Q: The target is a DUF6883 domain-containing protein from Methylobacteriaceae: MIDEGWWPVLEIPDGKLVDYLLNPEHPTGGPKARFFLSFGFDRSRPQELGRALLAQADALYGTEALRLVQVDGRVRLVVEGPIAAPDGRRPRVRVVWQQQAAIAWRLITAVPLTR

The starting design is a 75-residue minibinder: DNEDNPEIVYVRLFVRAKSGRTRPYFLYARRQGDRYKVEIDGKTTVYIPAKTLREAIRKAAKMLRKELNAELAAQ

In silico complex, binder last:
Amino acid sequence: MIDEGWWPVLEIPDGKLVDYLLNPEHPTGGPKARFFLSFGFDRSRPQELGRALLAQADALYGTEALRLVQVDGRVRLVVEGPIAAPDGRRPRVRVVWQQQAAIAWRLITAVPLTR
Amino acid sequence: DNEDNPEIVYVRLFVRAKSGRTRPYFLYARRQGDRYKVEIDGKTTVYIPAKTLREAIRKAAKMLRKELNAELAAQ
């Protein structure tokens, strides 16, 4: 039986990384992809970005940087803070997850907070 | 892949033992016909019969909880 506390299952479809967040030619995600690529993330190793985004949520659990919001009748988890990049820097990113089930959340987007 | 049944997914799963101890797991799940190939923490691979990702993850979590409880009970 899965614990029903504040330990959500976070899910990232591979295509969200490969086809969107690491795809510099994506119509709306291109600028985001160029951001991540500039910190050493690599489209051929999408799991590195996946791990960084998942680790951010773990690091910020129980803080004000991780909050629940409702958008158009849907529940989202918003996490803002640094992620560990392959080049050793820690860029700040807003990561948005959307509830898929009682304890399951799926990545929607990740947006730079470099300003 | 589709929104409800993605082909490949990365998952962070927390499992809470009966003792209250919580252990995180990082899963890489790939759909393979009538089952999911699930790699756990980059080391252990299991093949879980499931029609959907949600079902596969639920089964993986149940298996991991059972193993964690047994491990802790042996201490």
């Amino acid at each position: 039986m899965i614990d029903e506390g504040w330990w959500p299952v976070l899910e990232i479809p591979d295509g969200k990384l490969v086809d969107y967040l690491l795809n510099p030619e994506h119509p709306t995600g291109g600028p985001k992809a160029r951001f991540f690529l500039s910190f050493g993330f690599d489209r051929s190793r999408p799991q590195e970005l996946g791990r960084a985004l998942l680790a951010q949520a773990d690091a910020l659990y129980g803080t004000e940087a991780l909050r629940l919001v409702q958008v158009d009748g849907r529940v989202r988890l918003v996490v803002e803070g640094p992620i560990a990049a392959p080049d050793g820097r820690r860029p700040r990113v807003r990561v948005v997850w959307q509830q898929q089930a009682a304890i399951a959340w799926r990545l929607i987007t990740a947006v730079p907070l470099t300003r | 892949d589709n929104e409800d049944n993605p082909e490949i997914v990365y998952v962070r799963l927390f499992v809470r033992a009966k003792s209250g101890r919580t252990r995180p797991y990082f899963l890489y799940a790939r759909r393979q016909g009538d089952r999911y190939k699930v790699e756990i923490d980059g080391k252990t691979t299991v093949y879980i019969p499931a029609k959907t990702l949600r079902e596969a993850i639920r089964k993986a979590a149940k298996m991991l909880r059972k193993e964690l409880n047994a491990e802790l009970a042996a201490q």

Where do they meet?

A: The binder's first strand pairs with the target backbone at Leu10, Ile12 and Asp14. Its sheet also meets a target helix bearing Arg51, Leu54 and Asp58, while its own helix lies by the target's N-terminal stretch. All structures and binding effects here are computed, not measured.

Q: Binder Arg65, in the helix, touches target Met1. What verdict would you give Arg65Lys?

A: Neutral; predicted binding is flat. Lysine makes no lasting contact, so touching Met1 probably matters little.

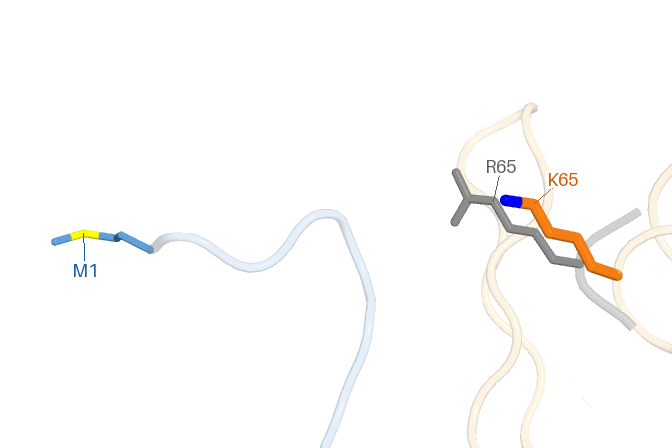
Arg65Lys near target Met1, with the old side chain gray, the new one orange and the target blue. Only one of the repeated predictions is pictured each time, with dashes for its possible hydrogen bonds; the text counts only contacts that most of the models share.

Q: Binder Glu3 makes a backbone hydrogen bond to target Arg106, and binder Phe26 rests against target Arg51 and Leu54. In what direction would Glu3Tyr + Phe26Gln move binding?

A: Downward, by prediction. No reliable pose emerges. Losing the ring against the target helix may be responsible, but neither edit is isolated.

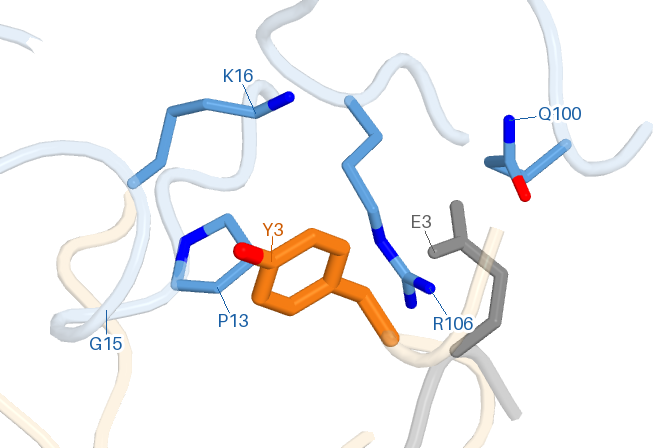
Glu3Tyr near target Pro13, Gln100 and Arg106.

Q: Binder Arg16 forms a salt bridge with target Asp3 and touches Trp7. True or false: Arg16Val + Phe26Glu, which also replaces that ring, would favor binding.

A: False; it is predicted to disfavor binding. The binder's placement is uncertain, though a polar replacement for its Phe26 is again a suspect.

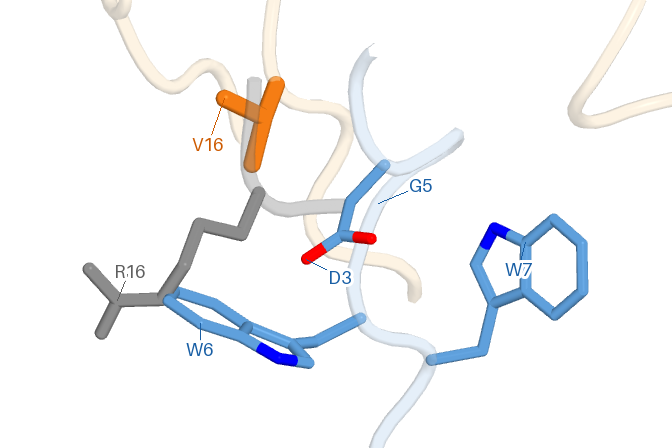
Arg16Val near target Asp3, Trp6 and Trp7.

Q: Phe26Tyr adds a hydroxyl to the second-strand ring lying on target Arg51 and Leu54. Any binding penalty?

A: None; it's a large predicted bonus, and this becomes the running best. Tyrosine keeps the packing and hydrogen-bonds to target Asp58. The gain likely comes from giving that carboxylate a donor without sacrificing the ring's fit.

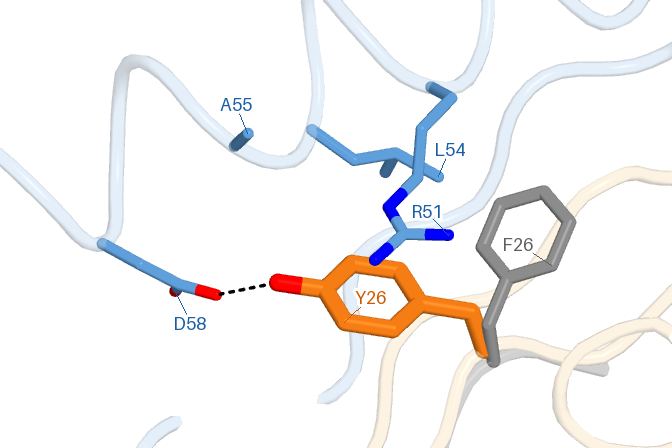
Phe26Tyr beside target Arg51, Leu54, Ala55 and Asp58.

Q: Binder Arg12 pairs with target Leu10, touches Leu54 and forms a salt bridge with Asp58; binder Arg16 now touches target Trp6. With Arg12Ala + Arg16Ile, do we lose affinity?

A: Yes, predicted affinity falls sharply. The complex has no dependable arrangement. Alanine may be too small to cover target Leu54, though either edit could contribute.

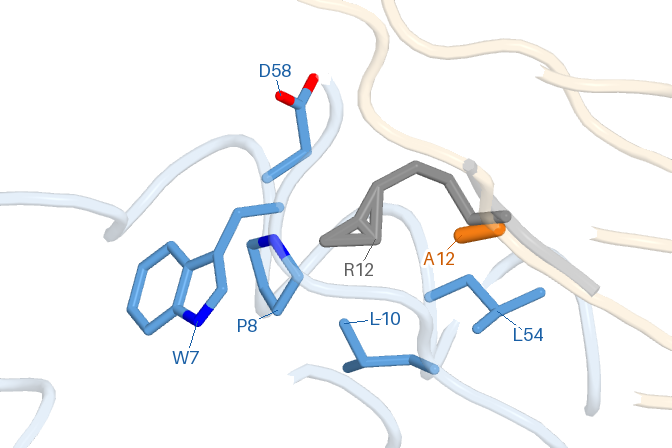
Arg12Ala near target Leu10, Leu54 and Asp58.

Q: Binder Leu13, on the first strand, grazes target Val9. How does Leu13Phe change binding?

A: It erodes predicted binding. Phenylalanine lies against target Trp6 and Val9, so the contacts don't explain the loss.

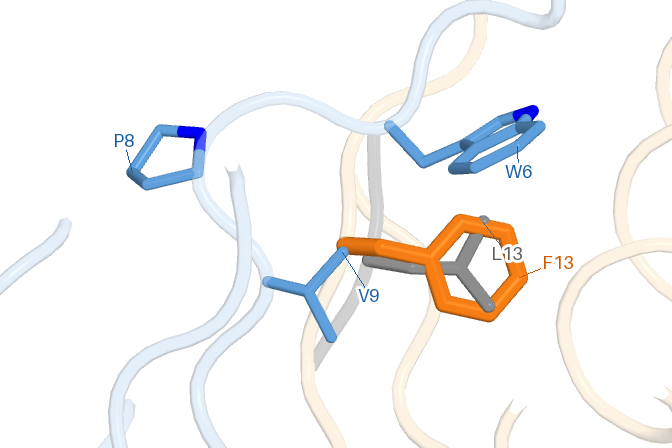
Leu13Phe beside target Trp6, Pro8 and Val9.

Q: Binder Tyr26 covers target Arg51 and Leu54 and bonds to Asp58. Your verdict on Tyr26Trp?

A: Strongly unfavorable; predicted binding goes down. No clear pose results. The indole lacks the hydroxyl and may be too bulky here.

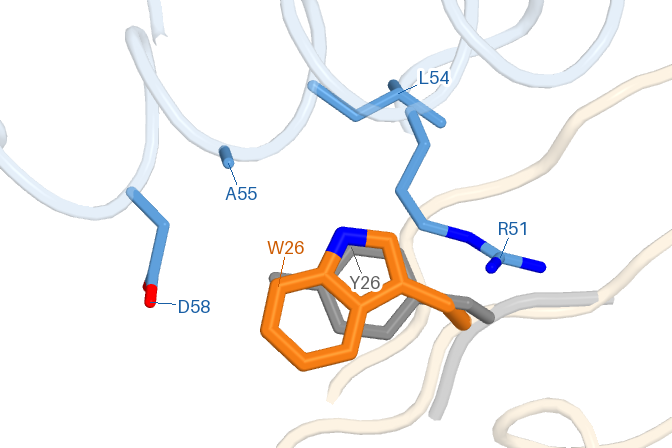
Tyr26Trp beside target Arg51, Leu54 and Asp58.

Q: Binder Lys37, on the third strand, and Asp41, in a loop, have no regular target partners. Which way would Lys37Met + Asp41Asn move binding?

A: Neither way; predicted binding stays put. Both positions remain out of contact. Binder Arg65 regains target Met1, but the running best is unchanged.

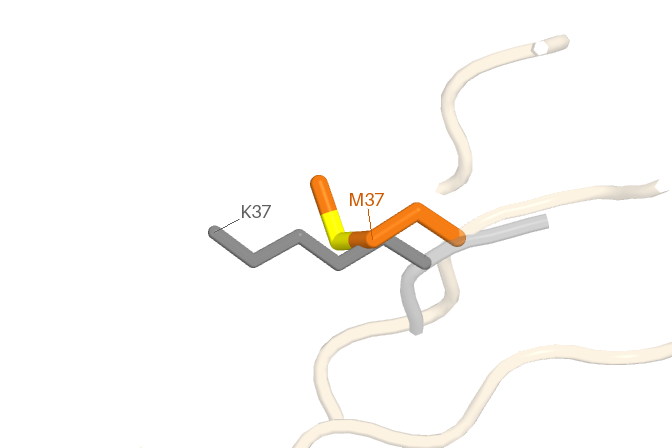
Lys37Met, with no target residue near enough to draw.

Q: True or false: Tyr26Lys, replacing the ring that meets target Arg51, Leu54 and Asp58, would favor binding.

A: False; predicted binding is far weaker. The docking is unresolved. Lysine could in principle pair with Asp58, but it offers no flat surface and may be repelled by Arg51.

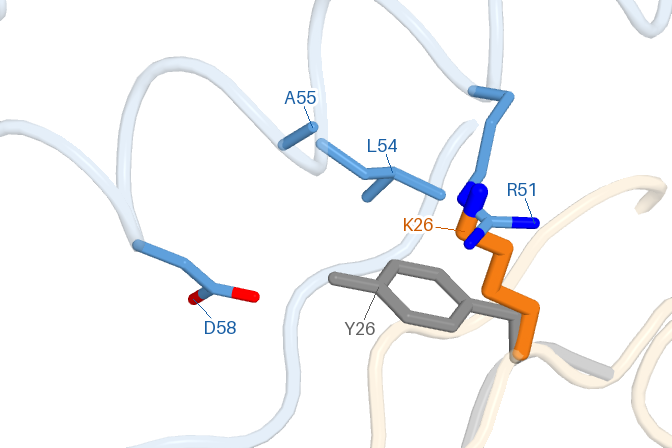
Tyr26Lys, laid onto the earlier design's pose, near target Arg51, Leu54 and Asp58.

Q: In the binder helix, Leu53 brushes target Glu11 and Arg106, and Arg65 brushes target Asp3. Any penalty from Leu53Met + Arg65Lys?

A: Yes, a large predicted penalty. Methionine holds no target contact, and lysine just reaches target Glu4. Arg65Lys was neutral earlier, so suspicion falls on Leu53Met, perhaps through disturbed packing within the binder.

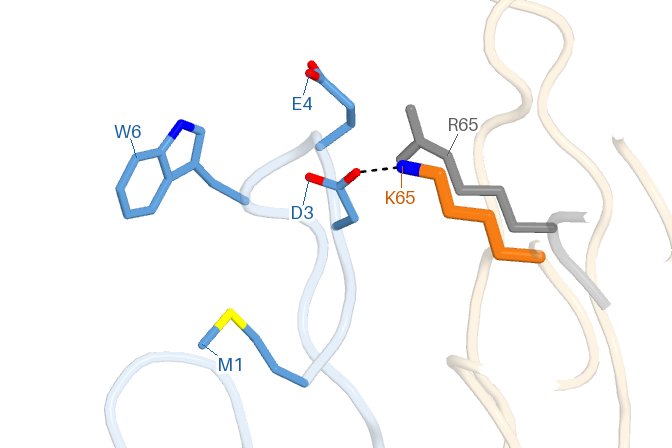
Arg65Lys near target Met1, Asp3, Glu4 and Trp6.

Q: Binder Val11 skims target Val9, Leu10, Glu11 and Leu54, and binder Leu53 has only those light contacts. With Val11Ser + Leu53Asp, do we lose affinity?

A: Yes, computed affinity falls steeply. No trustworthy pose remains. Making two hydrophobic residues polar might undermine the fold that presents the binding strand.

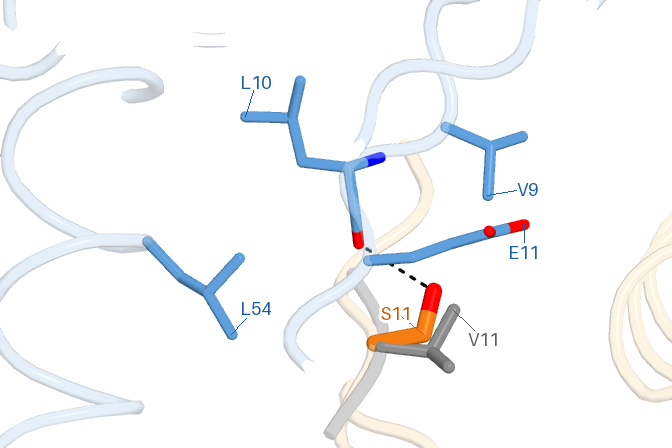
Val11Ser near target Val9, Leu10, Glu11 and Leu54.

Q: Binder Ile8 touches target Asp14 and pairs with its backbone; binder Ala61, in the helix, currently has no target partner. What does Ile8Leu + Ala61Phe do?

A: It severely erodes modelled binding. With the placement uncertain, contacts offer no explanation. Leucine favors strands less than isoleucine, and phenylalanine might crowd its neighbors.

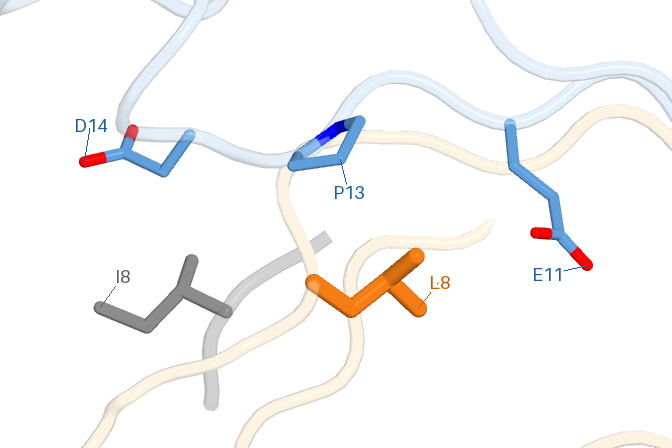
Ile8Leu, laid onto the earlier design's pose, near target Glu11, Pro13 and Asp14.

Q: Binder Tyr10 pairs with target Ile12, hydrogen-bonds to Asp14 and touches Leu17 and Gln47; binder Thr22 now makes no stable contact. Your verdict on Tyr10Phe + Thr22Trp?

A: Unfavorable; predicted binding goes far down. Phenylalanine keeps the backbone pairing but shifts to target Gly50, Arg51 and Leu54, while tryptophan meets target Gly5, Trp6 and Trp7. The lost Asp14 bond is a plausible cause, though not an isolated one.

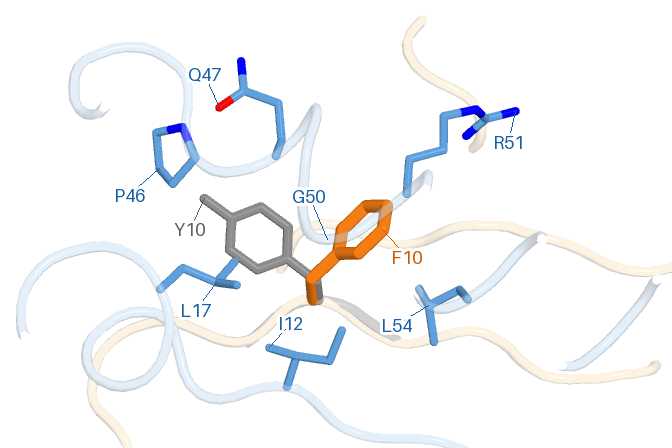
Tyr10Phe among target Ile12, Leu17, Gln47, Arg51 and Leu54.

Q: Binder Phe14 lies against target Trp7 and Asp58, while binder Arg30 sits off the interface. In what direction would Phe14Tyr + Arg30Glu move binding?

A: Upward in the prediction, and both edits join the running best. The new tyrosine keeps its packing and hydrogen-bonds to target Asp58, and binder Tyr26 gains target Ala55. The glutamate makes no contact, so the hydroxyl seems the likelier contributor, though an effect of charge remains possible.

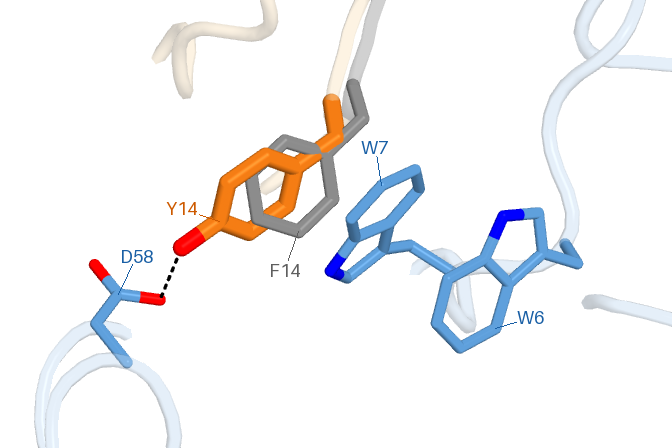
Phe14Tyr beside target Trp6, Trp7 and Asp58.

Q: Binder Tyr10 bonds to target Asp14, and binder Arg12 to target Asp58 and the Pro8 backbone. True or false: Tyr10Leu + Arg12Phe would favor binding.

A: False; it is expected to disfavor binding heavily. Strand pairing survives, but those bonds vanish, as does the one from binder Tyr26 to target Asp58. Leucine packs only against target Gln47, and phenylalanine against Leu54 and Asp58, where it may displace the tyrosine.

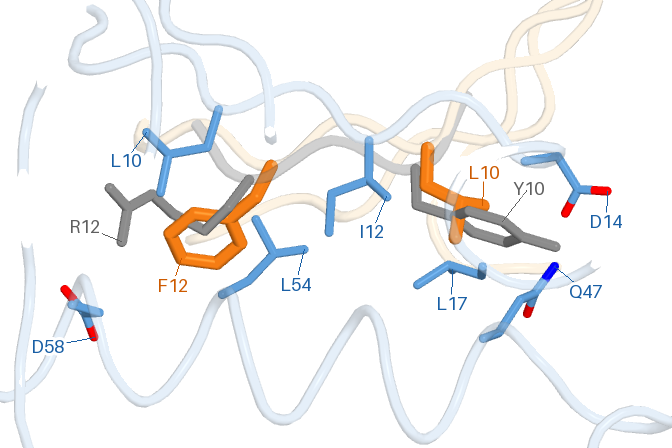
Tyr10Leu + Arg12Phe near target Asp14, Gln47, Leu54 and Asp58.

Q: Besides making those bonds, binder Arg12 lies on target Leu10 and Leu54; binder Arg16 now only grazes target Glu4. Any penalty from Arg12Leu + Arg16Glu?

A: None; it's a predicted bonus, and both edits carry forward. Leucine keeps the backbone pairing and sits against target Leu54 and Asp58, while glutamate skims target Gly5 through Trp7. Binder Tyr14 trades target Trp7 for a backbone bond with Pro8, and binder Val15 and Pro24 reach target Trp7 and Asp58, respectively. Longer strand pairing and the added packing may outweigh the lost salt bridge, but neither edit alone can be credited.

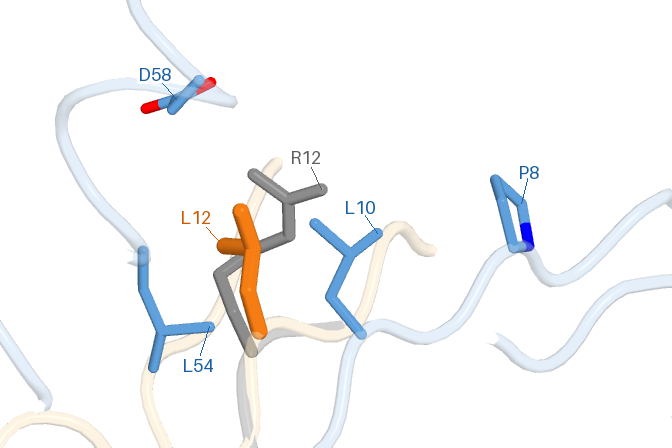
Arg12Leu beside target Pro8, Leu10, Leu54 and Asp58.

Q: Binder Val11 lightly touches the target strand, and binder Leu12 meets target Leu54 and Asp58. With Val11Ser + Leu12Glu, do we lose affinity?

A: Yes, predicted affinity drops greatly. No convincing pose appears. Asp58 would likely repel the glutamate, and serine may weaken the binder's strand.

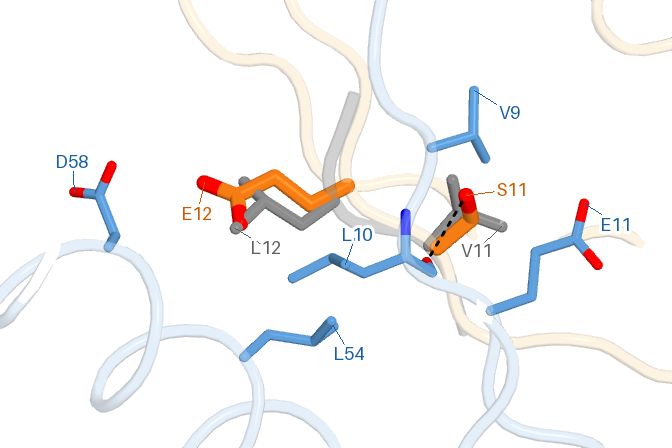
Val11Ser + Leu12Glu near target Val9, Leu10, Leu54 and Asp58.

Q: Binder Glu3 has its backbone bond to target Arg106, and binder Arg65 now rests on target Trp7. How does Glu3Asp + Arg65Ala change binding?

A: It leaves predicted binding as is, and the running best stands. Both contacts disappear, suggesting they are dispensable.

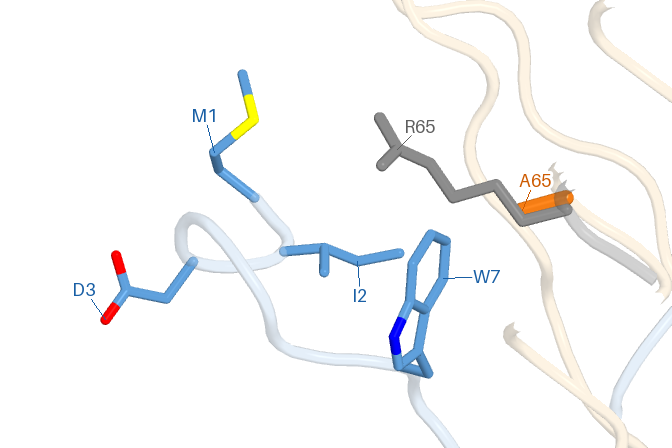
Arg65Ala near target Met1, Asp3 and Trp7.

Q: Binder Val9 touches target Glu11, Ile12 and Pro13; binder Tyr14 pairs with target Pro8 and bonds to Asp58. Your verdict on Val9Leu + Tyr14Leu?

A: Unfavorable; computed binding goes down. Position 9 keeps its partners. Binder Leu14 retains target Pro8 and reaches Tyr61 but loses the Asp58 bond, a likely cost. Binder Arg54 also nears the like-charged target Arg106, and binder Ile57 loses target Glu11.

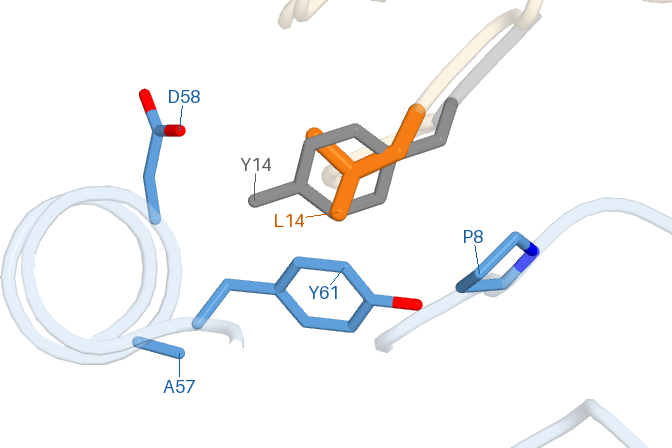
Tyr14Leu beside target Pro8, Ala57, Asp58 and Tyr61.

Q: Which design is best overall?

A: The one carrying Arg12Leu + Phe14Tyr + Arg16Glu + Phe26Tyr + Arg30Glu, with a confidently modelled interface and far better predicted binding than the start: DNEDNPEIVYVLLYVEAKSGRTRPYYLYAERQGDRYKVEIDGKTTVYIPAKTLREAIRKAAKMLRKELNAELAAQ

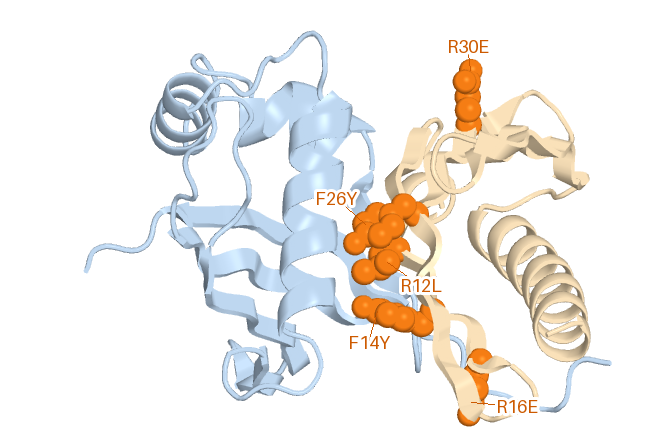
The final complex, with the target pale blue, the binder pale orange and side chains that differ from the start as orange spheres.

Q: What does this target want from a binder?

A: The predictions favor a strand whose positions 8, 10, 12 and 14 pair with the backbone of target Asp14, Ile12, Leu10 and Pro8, plus tyrosines that both pack and donate hydrogen bonds to aspartates. Binder Tyr26, reaching target Asp58, is the clearest case. Paired edits suggest the same for binder Tyr14 with target Asp58 and binder Tyr10 with target Asp14.

At binder position 12, leucine over target Leu54 appears to serve without a salt bridge, and binder Val11 and Leu53 seem best kept. The predictions disfavor tryptophan or lysine at binder position 26 and phenylalanine at 13 and, less certainly, tiny, aromatic or acidic residues at 12. Binder positions 3, 37, 41 and 65 look comparatively tolerant.